# An antibody Fv against a Friend leukemia integration 1-like protein

The target, a Friend leukemia integration 1 transcription factor-like protein from Amniota, possibly a single domain of it: MTYNSYMDEKNGPPPPNMTTNERRVIVPADPTLWTQEHVRQWLEWAIKEYGLMEIDTSFFQNMDGKELCKMNKDDFLRGTSLYNTEVLLSHLSYLRESK

The starting Fv, with its heavy chain (HC) and light chain (LC): VH: EVQLVESGGGVVQPGGSLRLSCVASGFALNRSTMNWVRQAPGKGLEWVAFVILEINLQYYAESVRGRFTISRDDSKNTVFLQMDSLRPEDTAIYYCAKRSRLSSPGRTVLIILHWGQGTLVTVSS VL: QSALTQPASVSGSPGQSITISCTGTSSDSGGYKFRSWYRQHPGEAPKAIIFDVDRRPSGISNRFSGSKFGNTASLTISGLQAEDEADYYCAAFGYNSPVLFGGGTKVTVL

The two are predicted to dock like this:
């Protein structure tokens, strides 16, 4: 098998938006401003970035960033596992701190 | 080249404390996912702790929860494992290990690819 | 504790092939997606030899191959050599734990 089929992706400083080798995701810096499409793209990116398993993406269907950012832990747990919930909430918190 | 070097192991009595260090080179630690894995003498590998450093999300094995804590110093590219209330069953070689994300068209794979040499912790009276 | 079961030991003669099994809990829709194998010589850190079920990192001999059928992954070492004498661990990502390791298999070259 060739080494050029698999590469380590996490080197260097981050761009101002979320990125992976597979695709770049460009969303507003403030998650409360996300459209439904931004939420979907963020979720797809997070699934690949953090290895989130068995997440029901239809639970987040039709949700914009304003609605997403109002959700607490119990709200997320209705749609996914504890591990997935903690990762998603931690990443949203990280983005909202603007640090 | 990615390198990981653990240090801080030693001999300590039950109830004591130690802090292990894992110094990374060849990559930026603060955007990485790091693991601590231990191996008791003559035994197999046991996962201990996991941290997604960018979002500061930490997970601990049940056997160490409440006693072990991960911290970091980004300026020194170093992750720490603070081990408190040590027990004889915590005696092991402790490895830090970097999780890598490898990609090909349409596929992403997670693997623990890089390991340090390990540092020995002995908890004995 | 561990959801991944390996035989305690496997032995073979130089030049033969051996297979090490790793049986996990069946996953219904994607748990344990990332099966990997690690080799550990005495006094050394583990080294990844197989990832993603059947892929080899750069520098790993093609004598090592991996496969999976149902909830059982297998590591095969063909053309067995003295340096293959080591402990071998399978690993996977679990639903409730970031990493699951099997109990390990000691390979003896007779």
């Amino acid at each position: 098998m060739t080494y050029n089929s698999y590469m380590d992706e996490k080197n260097g400083p981050p761009p101002p938006n979320m990125t992976t080798n597979e695709r770049r995701v460009i969303v507003p810096a403030d998650p409360t401003l996300w459209t439904q499409e931004h939420v979907r793209q963020w979720l797809e990116w997070a699934i690949k970035e953090y290895g989130l398993m068995e997440i029901d993406t239809s639970f987040f269907q039709n949700m914009d960033g304003k609605e997403l950012c109002k959700m607490n832990k119990d709200d997320f747990l209705r749609g996914t596992s504890l591990y997935n919930t903690e990762v998603l909430l931690s990443h949203l918190s990280y983005l909202r701190e603007s640090k | 080249e990615v390198q990981l070097v653990e240090s801080g192991g030693g001999v300590v009595q039950p109830g004591g404390s130690l802090r292990l260090s894992c110094v990374a080179s060849g990559f930026a630690l603060n955007r990485s996912t790091m693991n601590w894995v231990r191996q008791a003498p003559g035994k197999g590998l046991e996962w201990v702790a996991f941290v997604i450093l960018e979002i500061n999300l930490q997970y601990y094995a049940e056997s160490v929860r409440g006693r072990f804590t991960i911290s970091r110093d980004d300026s020194k590219n170093t992750v720490f494992l603070q081990m408190d209330s040590l027990r004889p069953e915590d005696t092991a070689i402790y490895y830090c290990a970097k999780r890598s994300r490898l990609s090909s068209p349409g596929r992403t794979v997670l693997i623990i690819l890089h390991w340090g040499q390990g540092t020995l912790v002995t908890v004995s009276s | 504790q561990s959801a991944l079961t390996q035989p305690a030991s496997v032995s073979g003669s130089p030049g033969q092939s051996i297979t090490i099994s790793c049986t996990g809990t069946s996953s219904d829709s994607g748990g344990y997606k990332f099966r990997s194998w690690y080799r550990q010589h005495p006094g050394e850190a583990p080294k990844a030899i197989i990832f993603d079920v059947d892929r080899r990192p750069s520098g790993i001999s093609n004598r090592f191959s991996g496969s999976k059928f149902g909830n059982t992954a297998s590591l095969t070492i063909s053309g067995l050599q003295a340096e293959d004498e080591a402990d071998y661990y399978c690993a996977a990502f679990g639903y409730n734990s970031p990493v699951l390791f099997g109990g390990g298999t000691k390979v003896t070259v007779l």

Numbering runs sequentially along each chain, and residues without an HC or LC label belong to the target. All structures and binding effects here are computed; none has been measured.

The site spans two helical stretches, K48 to Y50 and Y83 to Y94, and a loop bearing G51, M53 and E54. At the start, HC CDR2 lies across the helices, HC CDR3 meets E49 and G51, and LC CDR3 touches the loop. Both chains also reach the target's N-terminal segment. Each mutant is built on and compared with the reference, the best design so far, which is initially the starting Fv.

## The M53 loop and the acidic side chains

The first mutant combines HC R99L, LC F34Y and LC S97Q, and predicted binding is about unchanged. The Fv settles differently, with LC Y34 against M53 and HC R101 hydrogen-bonded to the E49 backbone, while HC T108 loses its bond to E22. HC L99 and LC Q97 make no lasting contact. Gains and losses may cancel, and the reference stays.

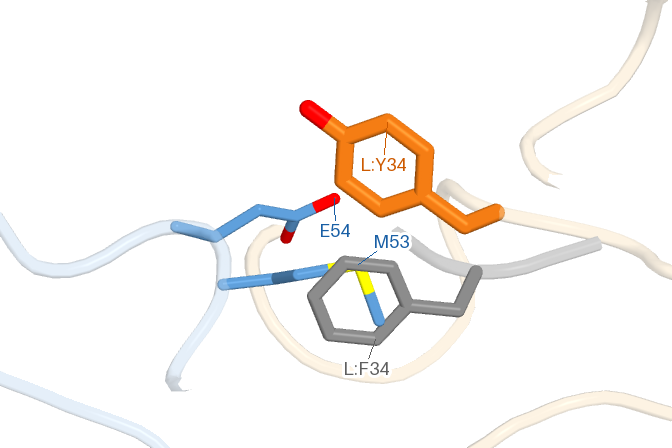
LC F34Y near M53 and E54, with the old binder laid onto the new pose, the old side chain gray, the new one orange and target residues blue. The close-ups each come from a single predicted structure, whose polar contacts are dashed; the text counts only contacts that most of the models share.

HC Y59R with LC D54N is predicted to diminish binding greatly. HC Y59 rests against Y83 and hydrogen-bonds to E86, whereas LC D54 has no regular partner. The mutant cannot be placed reliably. Arginine could in principle pair with E86, but it may be a poor substitute for a ring beside Y83.

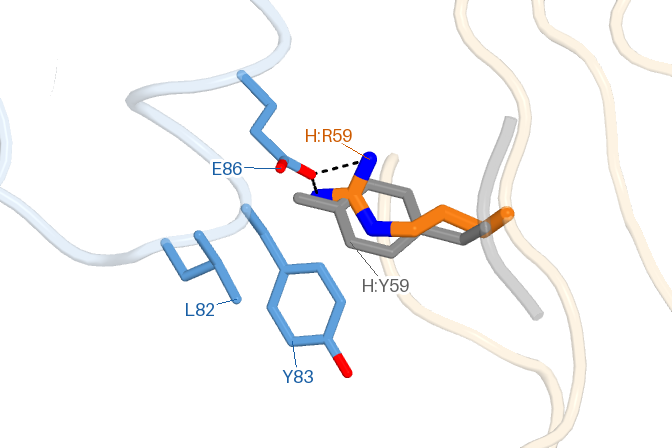
HC Y59R with L82, Y83 and E86.

HC R101E plus LC G30R is strongly disfavored by the calculation. HC R101 forms a salt bridge with E49, while LC G30 is off the interface. No dependable complex emerges, but the likely problem is that an attractive charge pair becomes a repulsive one.

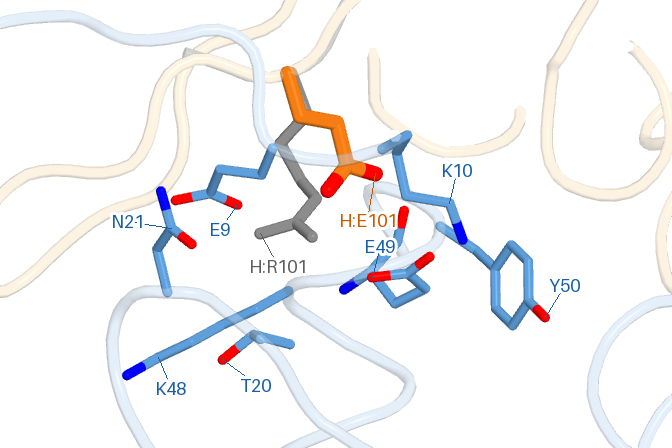
HC R101E near K48, E49 and Y50, with the mutant laid onto the reference pose.

The mutant carrying HC L57E, HC V109Q and LC Y32D scores far below the reference. HC L57 lies against E86 and V87, LC Y32 grazes M53, and HC V109 has no partner. The new binding mode is uncertain, though a carboxylate between acidic E86 and nonpolar V87 would seem to suit neither.

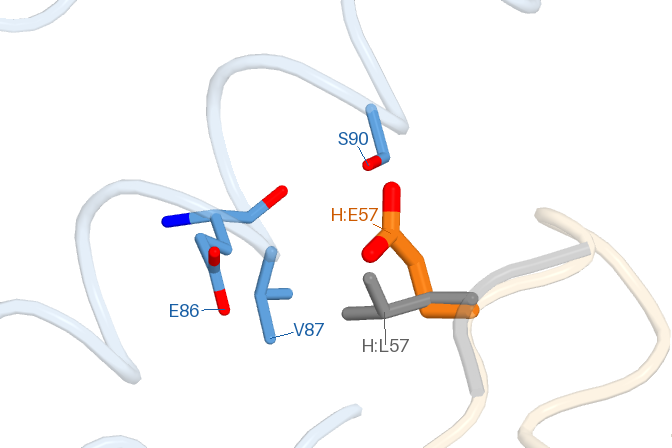
HC L57E near E86, V87 and S90, with the mutant laid onto the reference pose.

## The N-terminal segment and the Y50 region

For HC F27W with HC S103G, the predicted effect is negative. HC position 27 loses a faint contact with N11, and HC position 103, which brushed S5, Y6, M7 and N21, now brushes only M7. The bond from HC T108 to E22 also goes, but the first mutant lost it at no net cost, so the contacts leave this result largely unexplained.

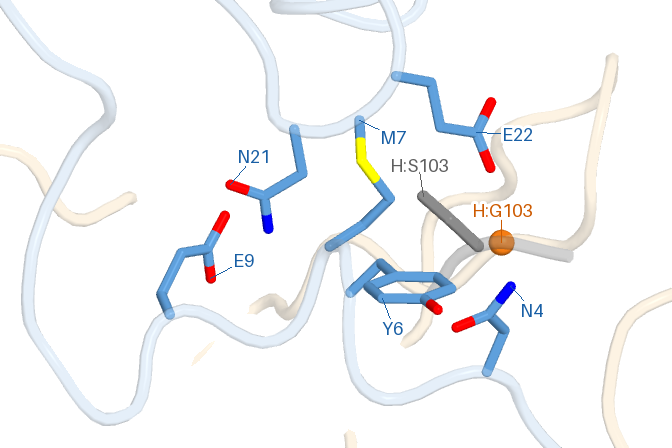
HC S103G with Y6, M7, N21 and E22.

HC I52M, LC Y32S and LC D54L together score level with the reference and are not kept. Methionine takes over isoleucine's contact with Y50, LC S32 still skims M53, and LC L54 stays clear of the target. HC R31 and HC S103 gain hydrogen bonds to the backbones of P13 and M7, without evident benefit. A flexible nonpolar side chain seems acceptable beside Y50.

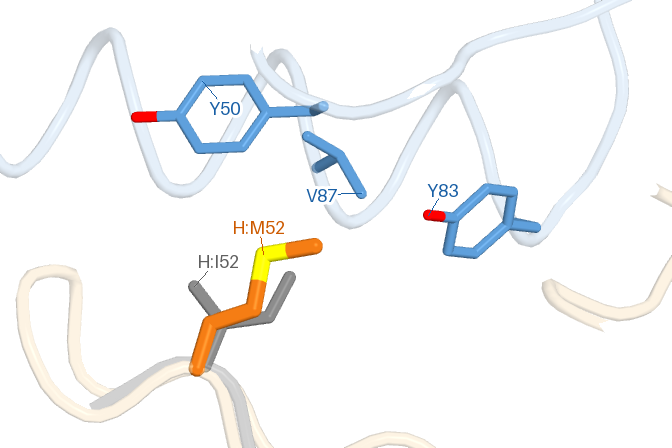
HC I52M with Y50, Y83 and V87.

Combining HC R31E, HC S103R and LC R55Q makes little predicted difference, so the reference stands. HC position 31 lets go of P14, and LC position 55 loses its hydrogen bond to Y6. In the altered pose, HC R103 forms a salt bridge with E22, and new hydrogen bonds join HC R101 to E49 and LC Y95 to S81. The N-terminal contacts thus look exchangeable.

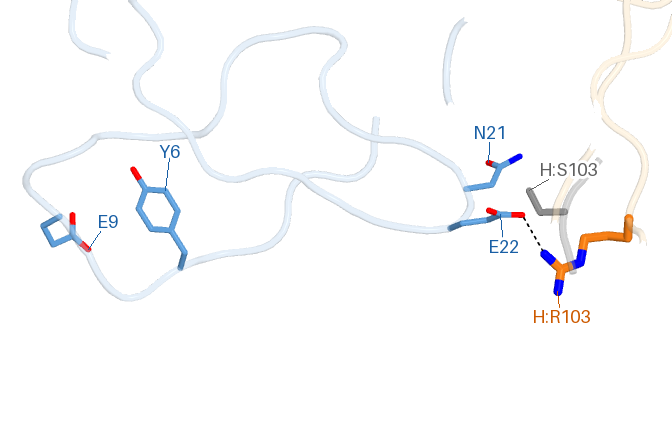
HC S103R with Y6, E9, N21 and E22.

With HC R101Y, HC S103R and LC Y95H, the Fv is expected to be a weaker binder. Its placement is unreliable, but tyrosine cannot supply the salt bridge to E49, and histidine may not reproduce the hydrogen bond from LC Y95 to E54. Since the previous mutant tolerates HC S103R, suspicion falls on the other two changes.

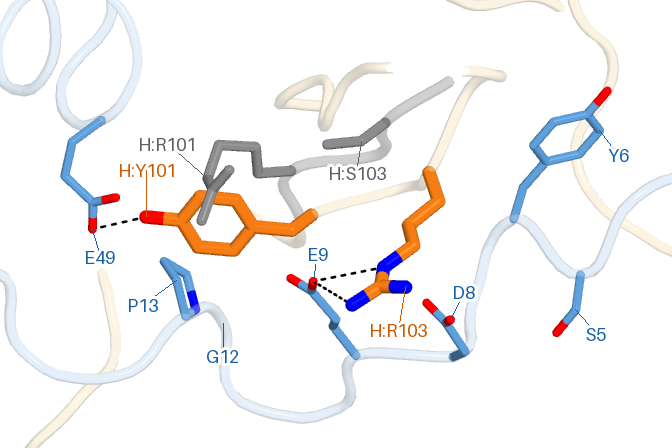
HC R101Y and HC S103R with Y6, D8, E9 and E49.

HC I52W with HC S103Q is predicted to diminish binding sharply. HC I52 sits against Y50, while HC S103 has only glancing contacts. The mutant has no trustworthy pose. Because methionine is tolerated at HC position 52, tryptophan's rigid bulk is a plausible cause, although the glutamine may contribute.

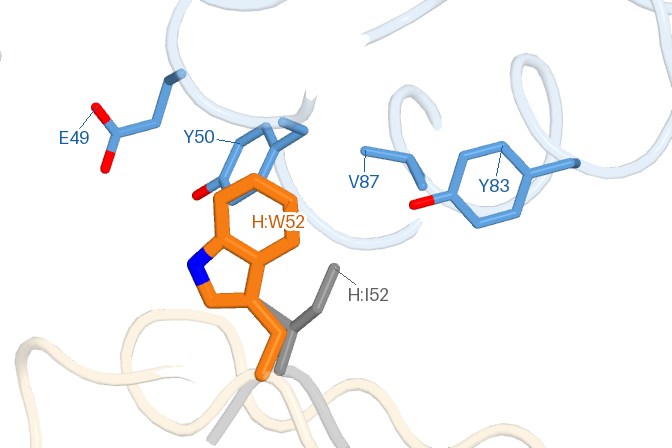
HC I52W near Y50, Y83 and V87, with the mutant laid onto the reference pose.

## Polar contacts around the site

The predicted effect of HC E54D, HC S100Y and LC R56N is strongly negative. HC E54 lies against Y94 and hydrogen-bonds to it, while HC S100 and LC R56 only graze D8 and M1. No convincing complex is found. Aspartate keeps the charge with less nonpolar surface to offer Y94, but the much larger side chain at HC position 100 could equally be responsible.

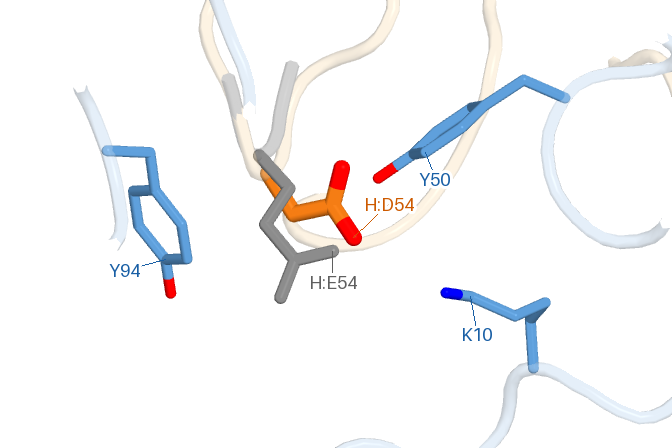
HC E54D near K10, Y50 and Y94, with the mutant laid onto the reference pose.

HC T108I, LC F93V and LC G94P are jointly disfavored by the calculation, which leaves the pose unresolved. Isoleucine lacks the hydroxyl that HC T108 can offer E22, valine shrinks the LC F93 surface that meets M53, and proline constrains the neighboring backbone. Any of these could matter.

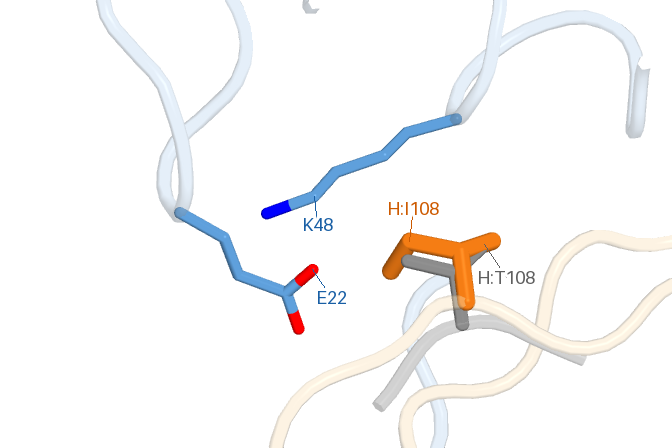
HC T108I with E22 and K48.

The mutant with HC Y59F, HC L110I and LC Y95R scores below the reference. HC F59 keeps the contact with Y83 but cannot hydrogen-bond to E86, and HC I110 loses leucine's contact with G51. A salt bridge from LC R95 to E54 and a backbone bond from HC S103 to M7 apparently fail to compensate. Together with the HC Y59R mutant, this suggests that tyrosine's ring and hydroxyl both count.

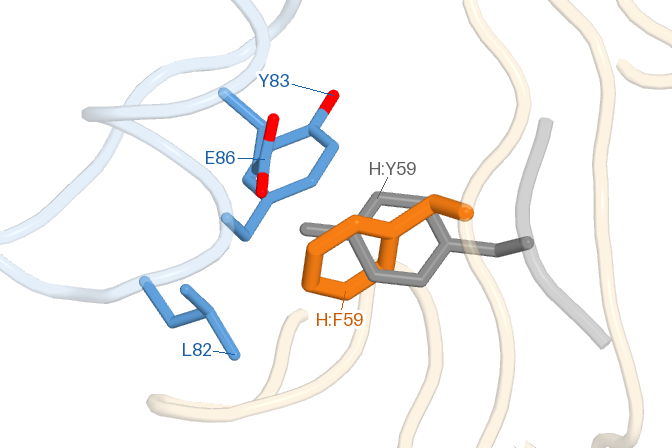
HC Y59F with L82, Y83 and E86.

## The CDR3 loops and the helical face

HC S103E, LC Y95P and LC S97Q together are predicted to boost binding, and this mutant becomes the reference. HC E103 only skims M18, LC P95 gives up the contacts with E54, and LC Q97 has no partner. The Fv repositions, losing the links from HC R31 to P14 and HC T108 to E22. These contacts do not explain the gain; proline may help by shaping LC CDR3, but no mutant tests it alone.

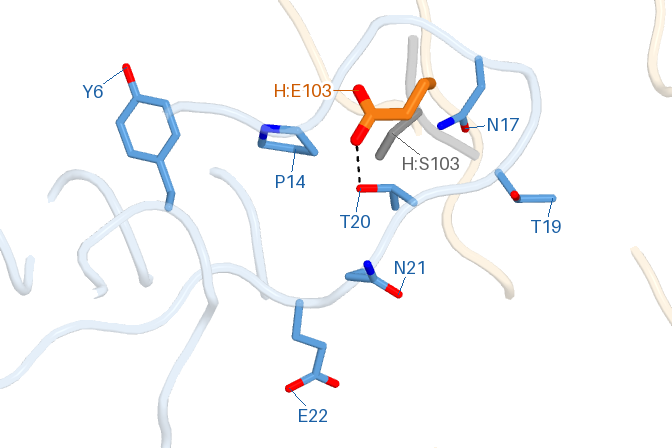
HC S103E with Y6, N17, T19, T20 and E22.

Adding HC F50Y, HC L57Y and LC R55S is expected to give a weaker binder. HC Y57 reaches Y83, E86 and V87 and hydrogen-bonds to E86, but HC Y59 loses both its partners, HC position 50 loosens on Y83, and HC L110 leaves Y50. The moved LC gains contacts with G51, M53 and Y83, while LC S55 merely grazes M1. The larger residue at HC position 57 may be displacing a better arrangement.

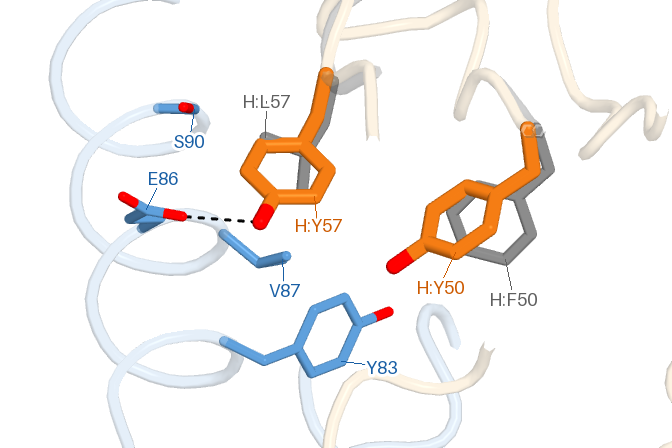
HC L57Y and HC F50Y near Y83, E86 and V87, with the old binder laid onto the new pose.

HC R101K with LC F34Y is favored by the calculation, and both changes are carried forward. In the reference, HC R101 divides its contacts among T20, E22 and E49. After a change in pose, lysine lies against E49 and keeps that salt bridge. LC position 34 meets M53 with either ring. Alongside the glutamate and tyrosine mutants, this points to a need for positive charge opposite E49, though the gain may come from either change.

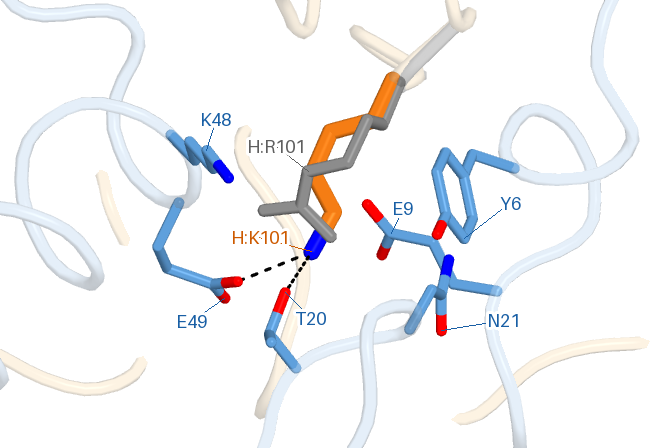
HC R101K near T20, K48 and E49, with the old binder laid onto the new pose.

For HC E54P, LC G31K and LC N96S, the predicted effect is positive, and the mutant becomes the reference. By now HC E54 hydrogen-bonds to Y50 but sits close to the like-charged E49. Proline removes that charge and still rests against Y94, which plausibly helps and fits the poor showing of the aspartate mutant. The Fv adjusts, with HC I52 reaching Y83 and HC L110 leaving Y50. LC K31 makes no contact, and LC S96 sheds faint ones around Y83.

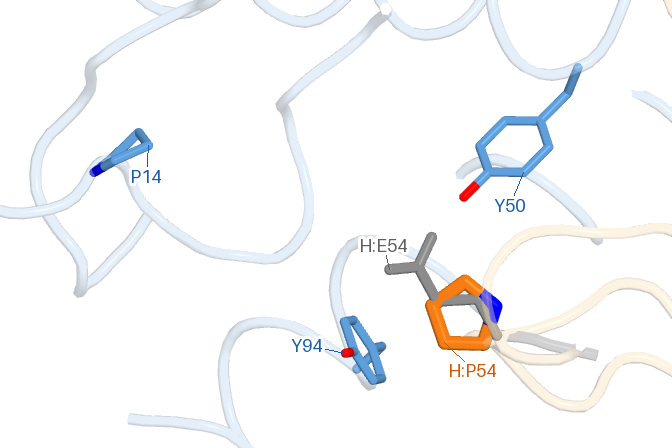
HC E54P with P14, Y50 and Y94.

## What the target wants

The best design overall is this last mutant: VH: EVQLVESGGGVVQPGGSLRLSCVASGFALNRSTMNWVRQAPGKGLEWVAFVILPINLQYYAESVRGRFTISRDDSKNTVFLQMDSLRPEDTAIYYCAKRSKLESPGRTVLIILHWGQGTLVTVSS VL: QSALTQPASVSGSPGQSITISCTGTSSDSGKYKYRSWYRQHPGEAPKAIIFDVDRRPSGISNRFSGSKFGNTASLTISGLQAEDEADYYCAAFGPSQPVLFGGGTKVTVL

It carries HC E54P, R101K and S103E, and LC G31K, F34Y, Y95P, N96S and S97Q. It has a confidently modeled interface and is expected to be a much stronger binder than the starting Fv.

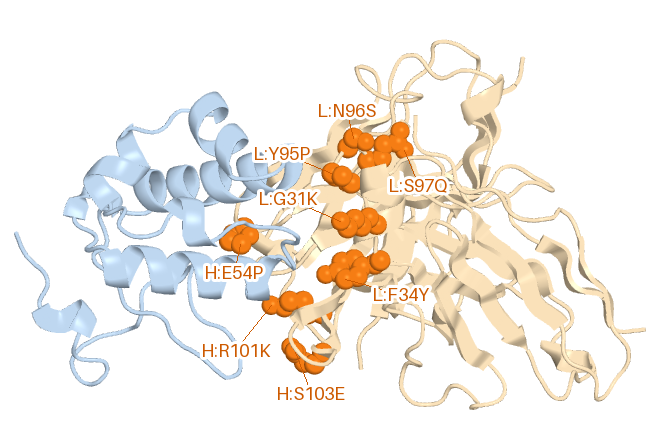
The final complex, with the target pale blue, the binder pale orange and side chains that differ from the start as orange spheres.

Every mutant combines changes, so preferences at single positions are inferences. The predictions favor a mostly nonpolar HC CDR2 against the helices: I52 on the target's Y50 and Y83, P54 on its Y94, and L57 on its E86 and V87. HC I55, never varied, spans Y50, V87, S90, H91 and Y94. Aromatic rings from HC F50, HC Y59 and LC F93 surround Y83, with the HC Y59 hydroxyl bonded to E86. Positive charge suits E49, which pairs with HC K101 and HC R31. Along the loop, HC L110 covers G51 and LC Y34 covers M53.

The predictions disfavor acidic side chains near E49 or at HC position 57, large rings at HC positions 52 and 57, and replacing the tyrosine at HC position 59. They give little reason to add contacts with the target's E54 or N-terminal segment at the expense of the fit to its helices.